The target is the HTH marR-type domain-containing protein from Cellvibrionales, and its sequence is: MNKPVAEESGSAQSLMGIPTAVDLLPYLMNRLTSKINRMWLLELRPHGLTIPRWQVLSILKVMDGCRIGELAEMAGSEQAVLSRVVDQMQRDGLIERRPAAEDSRATEVWITPSGDSLYQQLLPQAARHVDRLVRAFDDGEASQMAQSLEKMLDDIAGQ
The starting binder is a nanobody, numbered sequentially from its first residue: QVQLVESGGGLVQAGGSLRLSCAASERISSFPAMGWFRQAPGKEREFVAAIVKNGRYTDYADSVKGRFTISRDNNKNTISLQMNSLKPEDTAVYYCAASRNPFGIDKLNLYFHWGQGTQVTVSS

The predicted pose of the binder on its target:
């Protein structure tokens, strides 16, 4: 039942099986991610990029030469899906594959000068995108939110 | 729940050297970023050095560049900090830290796994 004006008591509503704000976290995160990605894609599309391709460039800027499995994990993507993205980016000259030194069957992914140049070109748009995401918060709140999300990711990864 | 244990701290004269080591209870390959932070009495904890999992990228605080070297030893499952040309202002408790986030490896608030710390004291 919807309350017309007043906020429901979280404790009382939870005991009666009615969702609290915390119970909605998976839904809220999914909805937020969808909206953020639609906004970001509008900035990326003119440059021939998609969200997954931007994610690949971003990760390689800090961990160049990482394995496809590691790249998929950090991007939050299935490895098969990520491999197709890497194929496309290689065809476009943005990245290159190299066999890993310790196991030639494992593949490392490396950013090219063209990929790096494209990443650098888009940094101002990326900064504005972040600003739009957090403009409702002061710097302390935004920092705390980032820390809380990272703590959740870290805990899940340790399971 | 990884446990990180620092060793190698101590008292040294200015100009001297120390090597800190950090042993981990899990494979360090589980952490895209590992690093060293330090805290002097009455000051906030500050970044010293960090290394990404594949060893290709390192970062250093400006105050320690050229004097400190972070390294990684997969066989011993440790990271290390070689500290040369030590100065009295390097006196602090040094903490080993690990993060599953490869971004912002110099950002203290992105590290959730910390050692107990080891004291480094540099006498003038």
């Amino acid at each position: 039942m919807n309350k017309p004006v007043a906020e429901e008591s979280g404790s009382a509503q939870s005991l009666m099986g009615i969702p609290t704000a915390v119970d909605l976290l998976p839904y809220l995160m999914n909805r937020l991610t969808s909206k953020i990605n639609r906004m970001w894609l509008l900035e990326l599309r003119p440059h021939g990029l998609t969200i997954p391709r931007w994610q690949v460039l971003s990760i390689l800027k800090v961990m160049d030469g990482c394995r496809i499995g590691e790249l998929a994990e950090m991007a939050g993507s299935e490895q098969a899906v990520l491999s197709r993205v890497v194929d496309q980016m290689q065809r476009d000259g943005l990245i290159e594959r190299r066999p890993a030194a310790e196991d030639s069957r494992a593949t490392e992914v490396w950013i090219t000068p063209s990929g790096d140049s494209l990443y650098q070109q888009l940094l101002p748009q990326a900064a504005r995108h972040v600003d739009r995401l957090v403009r409702a918060f002061d710097d302390g709140e935004a920092s705390q939110m980032a820390q809380s999300l990272e703590k959740m990711l870290d805990d899940i990864a340790g399971q | 729940q990884v446990q990180l244990v620092e060793s190698g701290g101590g008292l040294v004269q200015a100009g001297g050297s120390l090597r800190l080591s950090c042993a981990a209870s899990e494979r360090i390959s589980s952490f895209p970023a590992m690093g060293w932070f330090r805290q002097a009495p009455g000051k906030e904890r500050e970044f010293v050095a960090a290394i990404v999992k594949n060893g290709r990228y390192t970062d250093y605080a400006d105050s320690v560049k050229g004097r400190f070297t972070i390294s990684r030893d997969n066989n011993k499952n440790t990271i290390s900090l070689q500290m040369n040309s030590l100065k009295p202002e390097d006196t602090a408790v040094y903490y080993c830290a690990a993060s599953r986030n490869p971004f912002g490896i110099d950002k203290l608030n992105l590290y959730f796994h910390w050692g107990q710390g080891t004291q480094v004291t540099v006498s003038s």
Every structure here, and every gain, loss or tie in binding, is a computed estimate, not a laboratory measurement.

### Design 1: phenylalanine 112 to tyrosine

Is the phenylalanine 112 to tyrosine variant worth pursuing for binding?

Prediction: Not for binding; it is about unchanged, so the starting design remains the running best. Phe112, in the binder's CDR3 loop, lies against the target's Gln147, Glu150, Lys151 and Asp154. Tyr112 keeps the first three contacts, loses Asp154 and adds a hydrogen bond to the backbone of Gln147. The likely reading is that these small gains and losses roughly cancel.

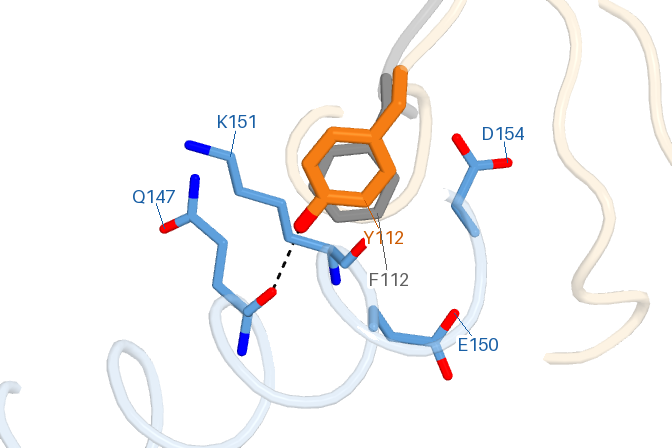
Phenylalanine 112 to tyrosine, with the old side chain in gray, the new one in orange and the target's Gln147, Glu150, Lys151 and Asp154 in blue. Dashes in these pictures mark polar contacts in a single prediction; the text counts only contacts that most of the models share.

### Design 2: proline 102 to serine

Does changing proline 102 to serine leave the binding affinity of the binder intact?

Prediction: No, affinity drops sharply, and the starting design stays in place. In CDR3, Pro102 rests against the target's Val62 and Met74, both nonpolar. With Ser102 the model finds no dependable placement, so no new contacts can be read. A plausible reason is that serine's polar hydroxyl suits these nonpolar neighbors poorly.

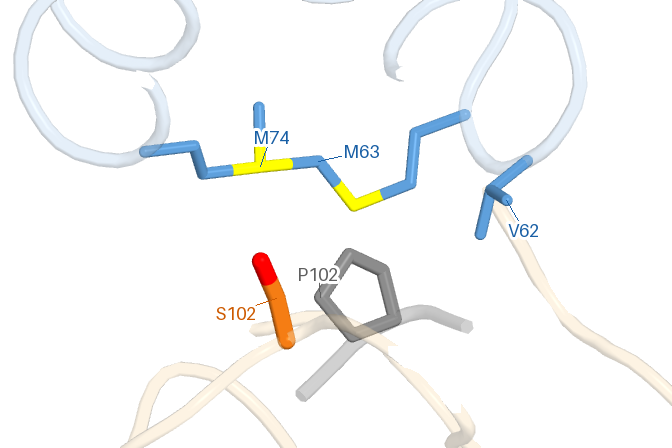
Proline 102 to serine, beside the target's Val62, Met63 and Met74.

### Design 3: phenylalanine 103 to tyrosine

When you have a moment, I would like to know how the phenylalanine 103 to tyrosine variant compares with the running best in its affinity for the target.

Prediction: It falls far short, and the running best is kept. Phe103 of CDR3 sits against the target's Ser58, Ile59 and Val62. Tyr103 yields no trustworthy pose. Tyrosine keeps the aromatic ring but adds a polar hydroxyl, which is probably unwelcome beside Ile59 and Val62.

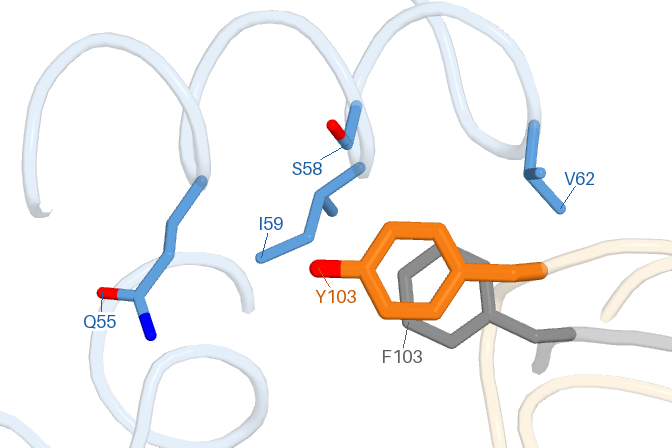
Phenylalanine 103 to tyrosine, near the target's Ser58, Ile59 and Val62.

### Design 4: phenylalanine 112 to serine

Is the phenylalanine 112 to serine variant worth pursuing for binding?

Prediction: Not for binding; it is about unchanged, and the running best stands. Ser112 touches only the target's Asp154, giving up Gln147, Glu150 and Lys151. Elsewhere in CDR3, Ser99 gains a hydrogen bond to Glu150, Asn109 one to the backbone of Ser143, and Leu110 a contact with Ala146. These may make up for the lost ring, which suggests that an aromatic residue is not essential at 112.

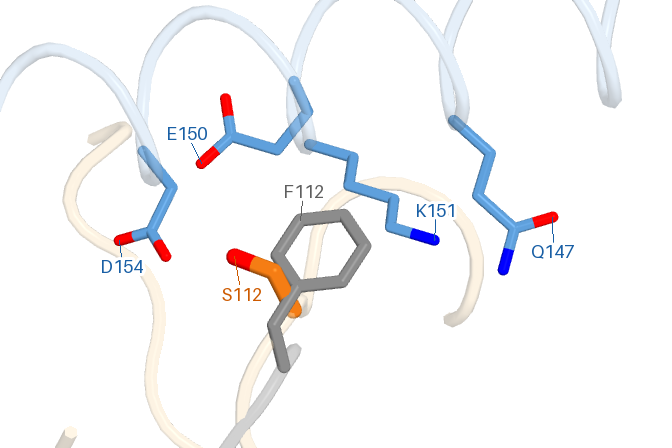
Phenylalanine 112 to serine, with the target's Gln147, Glu150, Lys151 and Asp154.

### Design 5: lysine 53 to asparagine, phenylalanine 103 to valine, histidine 113 to tyrosine

Does the combination of lysine 53 to asparagine, phenylalanine 103 to valine and histidine 113 to tyrosine leave the binding affinity of the binder intact?

Prediction: No, affinity drops sharply, so nothing is carried forward. In CDR2, Lys53 touches the target's Met63 and forms a salt bridge with Glu70. In CDR3, Phe103 covers Ser58, Ile59 and Val62, while His113 hydrogen-bonds to Asp154. The variant has no reliable pose. Asparagine is uncharged and cannot keep the salt bridge, but the three changes came together and their shares cannot be separated.

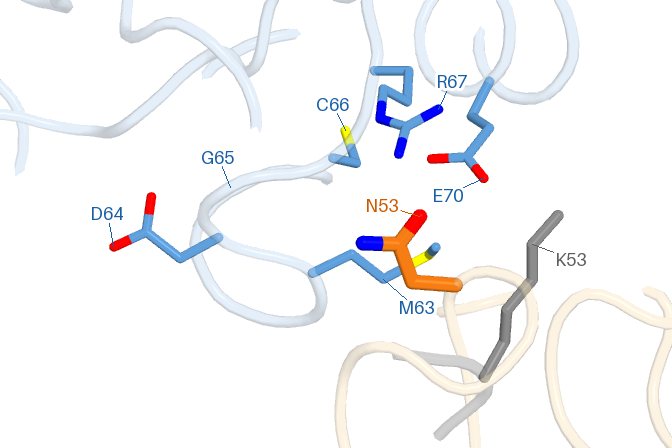
Lysine 53 to asparagine, one of this design's three changes, near the target's Met63 and Glu70.

### Design 6: proline 32 to lysine, asparagine 101 to phenylalanine, asparagine 109 to glutamine

When you have a moment, I would like to know how the variant with proline 32 to lysine, asparagine 101 to phenylalanine and asparagine 109 to glutamine compares with the running best in its affinity for the target.

Prediction: It falls far short, and the running best is unchanged. Pro32, in CDR1, makes only slight contact with the target's Met63. In CDR3, Asn101 hydrogen-bonds to Glu150 and Asn109 to Ser143. No dependable pose emerges. Phenylalanine's side chain cannot replace the hydrogen bond at 101, though the result belongs to all three changes jointly.

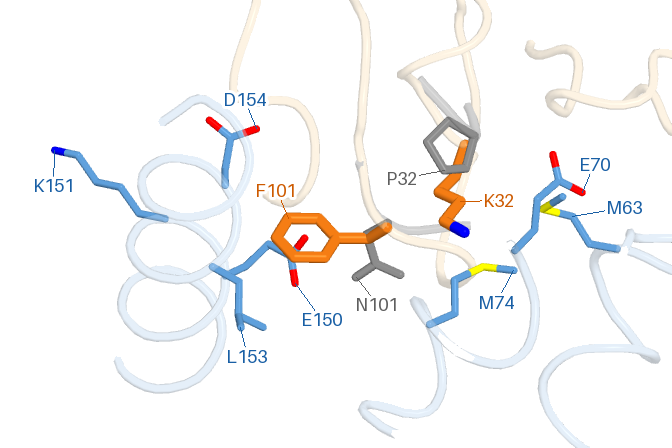
Proline 32 to lysine and asparagine 101 to phenylalanine, laid onto the earlier design's pose near the target's Met63 and Glu150.

### Design 7: proline 102 to aspartate

Is the proline 102 to aspartate variant worth pursuing for binding?

Prediction: No, it binds far worse, and Pro102 stays. The proline's neighbors are the target's Val62 and Met74, and Asp102 gives no pose that can be trusted. A negative charge placed against nonpolar side chains is a likely cause.

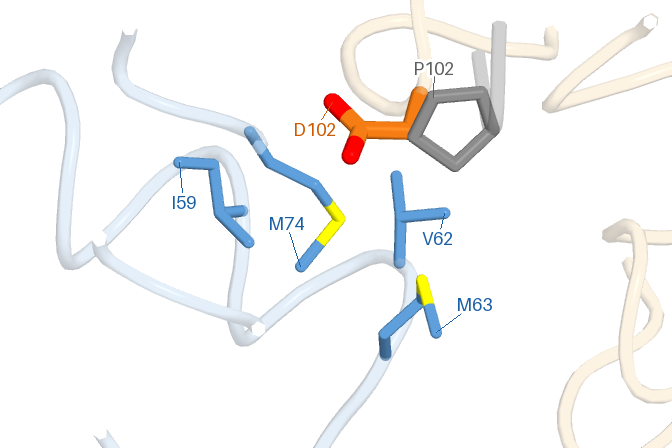
Proline 102 to aspartate, near the target's Val62 and Met74.

### Design 8: arginine 100 to tyrosine

Does changing arginine 100 to tyrosine leave the binding affinity of the binder intact?

Prediction: No, affinity drops, though less severely than in the sharpest losses, and Arg100 is retained. In CDR3, Arg100 contacts the target's Asp154 and Ala157 and forms a salt bridge with Asp154. Tyr100 still touches both residues and adds Gly158, but it has no positive charge. Losing the salt bridge probably outweighs the extra contact.

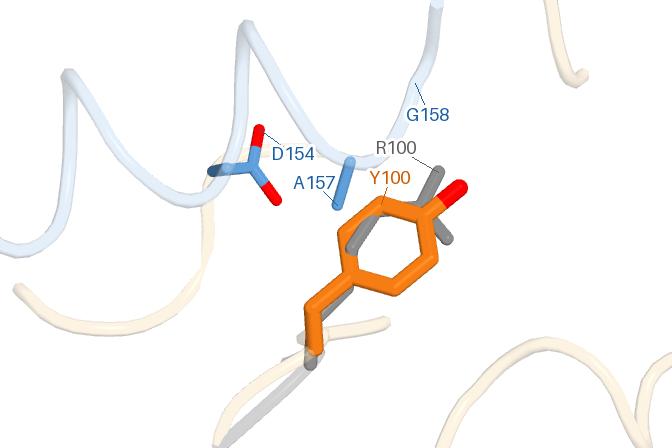
Arginine 100 to tyrosine, with the target's Asp154, Ala157 and Gly158.

### Design 9: proline 102 to alanine

When you have a moment, I would like to know how the proline 102 to alanine variant compares with the running best in its affinity for the target.

Prediction: It outperforms the reference and becomes the running best. Ala102 touches the target's Val62, Met63 and Met74 only lightly, and Val52 in CDR2 loses its contact with Met63. The contacts therefore don't explain the gain. Alanine is at least small and nonpolar, in keeping with these neighbors, unlike serine or aspartate.

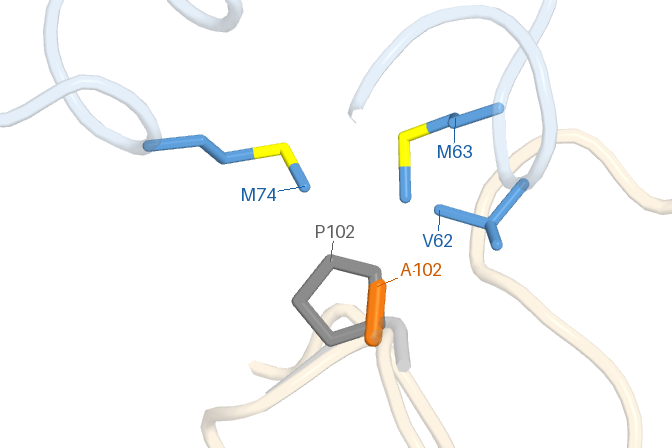
Proline 102 to alanine, near the target's Val62, Met63 and Met74.

### Design 10: lysine 53 to leucine, arginine 56 to glutamine, phenylalanine 103 to leucine

Is the variant with lysine 53 to leucine, arginine 56 to glutamine and phenylalanine 103 to leucine worth pursuing for binding?

Prediction: No, it binds far worse, so the Ala102 design remains the running best. There, CDR2 supplies Lys53, in a salt bridge with the target's Glu70, and Arg56, which lies against Trp110 and hydrogen-bonds to the backbone of Asp64. Phe103 covers Ser58, Ile59 and Val62. The variant has no reliable pose. It removes two positive charges and an aromatic ring at once, so no single change can be blamed.

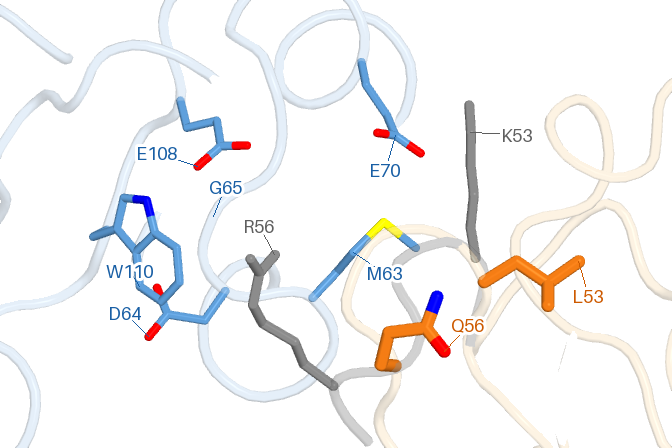
Arginine 56 to glutamine and lysine 53 to leucine, laid onto the earlier design's pose near the target's Asp64, Glu70 and Trp110.

### Design 11: phenylalanine 112 to arginine

Does changing phenylalanine 112 to arginine leave the binding affinity of the binder intact?

Prediction: No, affinity drops sharply, and Phe112 stays for now. Arg112 touches the target's Lys151 and Asp154 but loses Gln147 and Glu150. Asn109 also loses a hydrogen bond from its backbone to Gln147, and Leu110 its contact with Glu150. Val52 regains Met63, and Arg56 gains a hydrogen bond to the backbone of Gly65. Like charges near Lys151 may contribute to the loss; the neutral tyrosine and serine had cost little here.

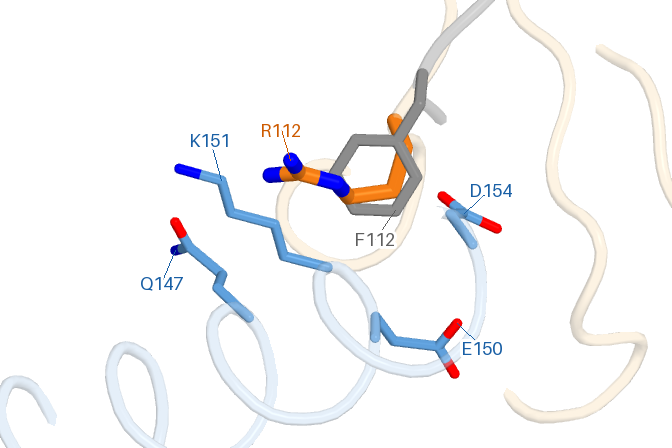
Phenylalanine 112 to arginine, with the target's Gln147, Glu150, Lys151 and Asp154.

### Design 12: asparagine 101 to lysine

When you have a moment, I would like to know how the asparagine 101 to lysine variant compares with the running best in its affinity for the target.

Prediction: It falls far short, and Asn101 is kept. Asn101 hydrogen-bonds to the target's Glu150 and rests against it. Lys101 gives no dependable pose. Opposite charges might have been expected to help, so the contacts leave this loss unexplained.

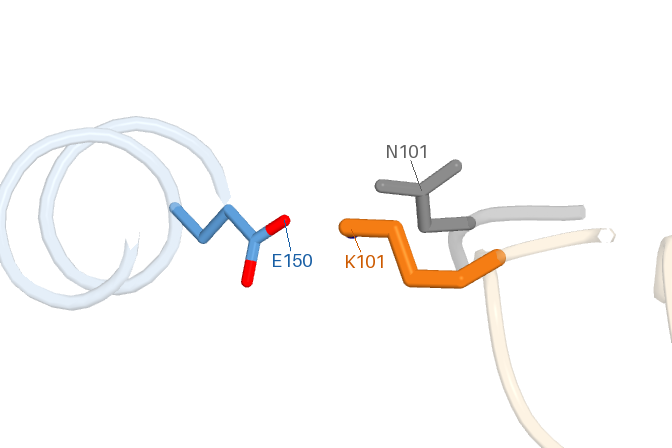
Asparagine 101 to lysine, near the target's Glu150.

### Design 13: proline 32 to tyrosine, asparagine 109 to glycine, phenylalanine 112 to arginine

Is the variant with proline 32 to tyrosine, asparagine 109 to glycine and phenylalanine 112 to arginine worth pursuing for binding?

Prediction: Yes, it binds better, and all three changes enter the running best. Tyr32 reaches the target's Met63, Glu70, Glu73 and Met74, with a hydrogen bond to Glu73, where Pro32 had only grazed Met63. Gly109 gives up hydrogen bonds to Ser143 and Gln147, and Asn101 loses its own to Glu150. Arg112 still sits near Lys151, while Val52 regains Met63. Tyr32's new contacts may offset these losses, but this design alone cannot assign the credit.

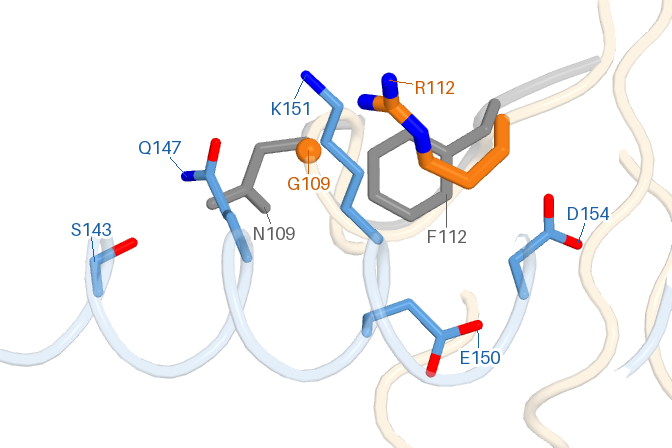
Phenylalanine 112 to arginine and asparagine 109 to glycine, near the target's Ser143, Gln147, Lys151 and Asp154.

### Design 14: asparagine 54 to leucine, serine 99 to tyrosine, histidine 113 to asparagine

Does the combination of asparagine 54 to leucine, serine 99 to tyrosine and histidine 113 to asparagine leave the binding affinity of the binder intact?

Prediction: No, affinity drops sharply, and the running best holds. Asn54, in CDR2, touches the target's Met63 and hydrogen-bonds to the backbone of Asp64. In CDR3, Ser99 lightly meets Glu150, and His113 hydrogen-bonds to Asp154. No trustworthy pose results. Leucine's nonpolar side chain cannot make Asn54's hydrogen bond, but the three effects remain tangled.

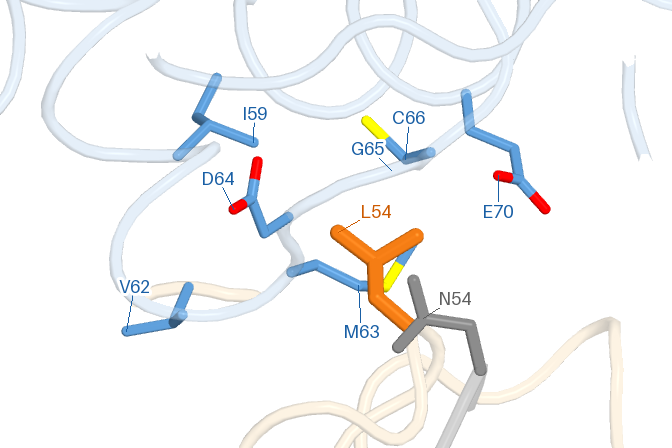
Asparagine 54 to leucine, laid onto the earlier design's pose near the target's Met63 and Asp64.

### Design 15: tyrosine 32 to proline

When you have a moment, I would like to know how the tyrosine 32 to proline variant compares with the running best in its affinity for the target.

Prediction: It falls far short, so Tyr32 stays. Pro32 keeps only a slight contact with the target's Met63, losing Glu70, Glu73 and Met74 along with the hydrogen bond to Glu73. Proline has neither an aromatic ring nor a hydroxyl, a likely reason for the loss. This single change isolates Tyr32 as important in the present background.

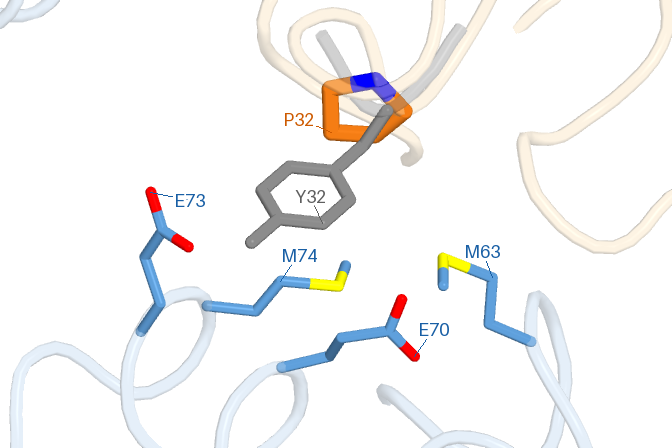
Tyrosine 32 to proline, with the target's Met63, Glu70, Glu73 and Met74.

### Design 16: tyrosine 57 to arginine

Is the tyrosine 57 to arginine variant worth pursuing for binding?

Prediction: Yes, it binds better, and it becomes the running best. Tyr57, in CDR2, rests against the target's Val62. Arg57 keeps that contact and adds a hydrogen bond to Val62's backbone. Arg56 also gains one to the backbone of Gly65, and Asn101 regains its hydrogen bond to Glu150. The added polar contacts are a reasonable explanation.

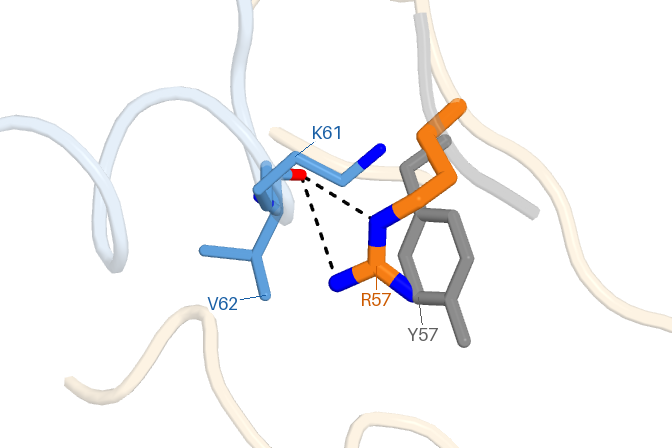
Tyrosine 57 to arginine, near the target's Lys61 and Val62.

### The overall best

The last design is the overall best, predicted to bind far better than the start. It carries Tyr32, Arg57, Ala102, Gly109 and Arg112: QVQLVESGGGLVQAGGSLRLSCAASERISSFYAMGWFRQAPGKEREFVAAIVKNGRRTDYADSVKGRFTISRDNNKNTISLQMNSLKPEDTAVYYCAASRNAFGIDKLGLYRHWGQGTQVTVSS

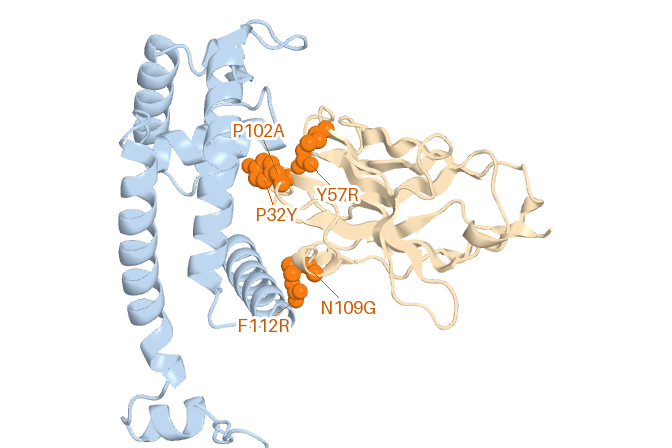
The whole final complex, with the target in pale blue, the binder in pale orange and the side chains that differ from the start as orange spheres.

### What this target wants from a binder

The predictions favor Tyr32 in CDR1, whose ring and hydroxyl serve the target's Met63, Glu70, Glu73 and Met74. In CDR2 they favor Arg57 over tyrosine at Val62. Lys53 and Arg56 pair with the target's acidic Glu70 and Glu108, and Asn54 bonds to Asp64's backbone; keeping all three is prudent, though they were changed only in combinations.

In CDR3, position 102 wants a small nonpolar residue: alanine beats proline, while serine and aspartate fail badly. Keep Phe103, since tyrosine alone is far worse; valine and leucine also failed, but alongside other changes. Keep a positive charge at 100 for Asp154. Asn101 is best left alone, as lysine fails and phenylalanine failed in company. His113 also looks worth keeping, on combined evidence only.

Position 112 depends on its surroundings. Tyrosine and serine match phenylalanine in the starting design; arginine does poorly alone, yet sits in the best design with Tyr32 and Gly109. Glycine 109 was never tested alone, so its own value is unknown. Above all, avoid polar or charged groups against the Val62 and Met74 patch, and avoid giving up positive charges that face the target's acidic residues.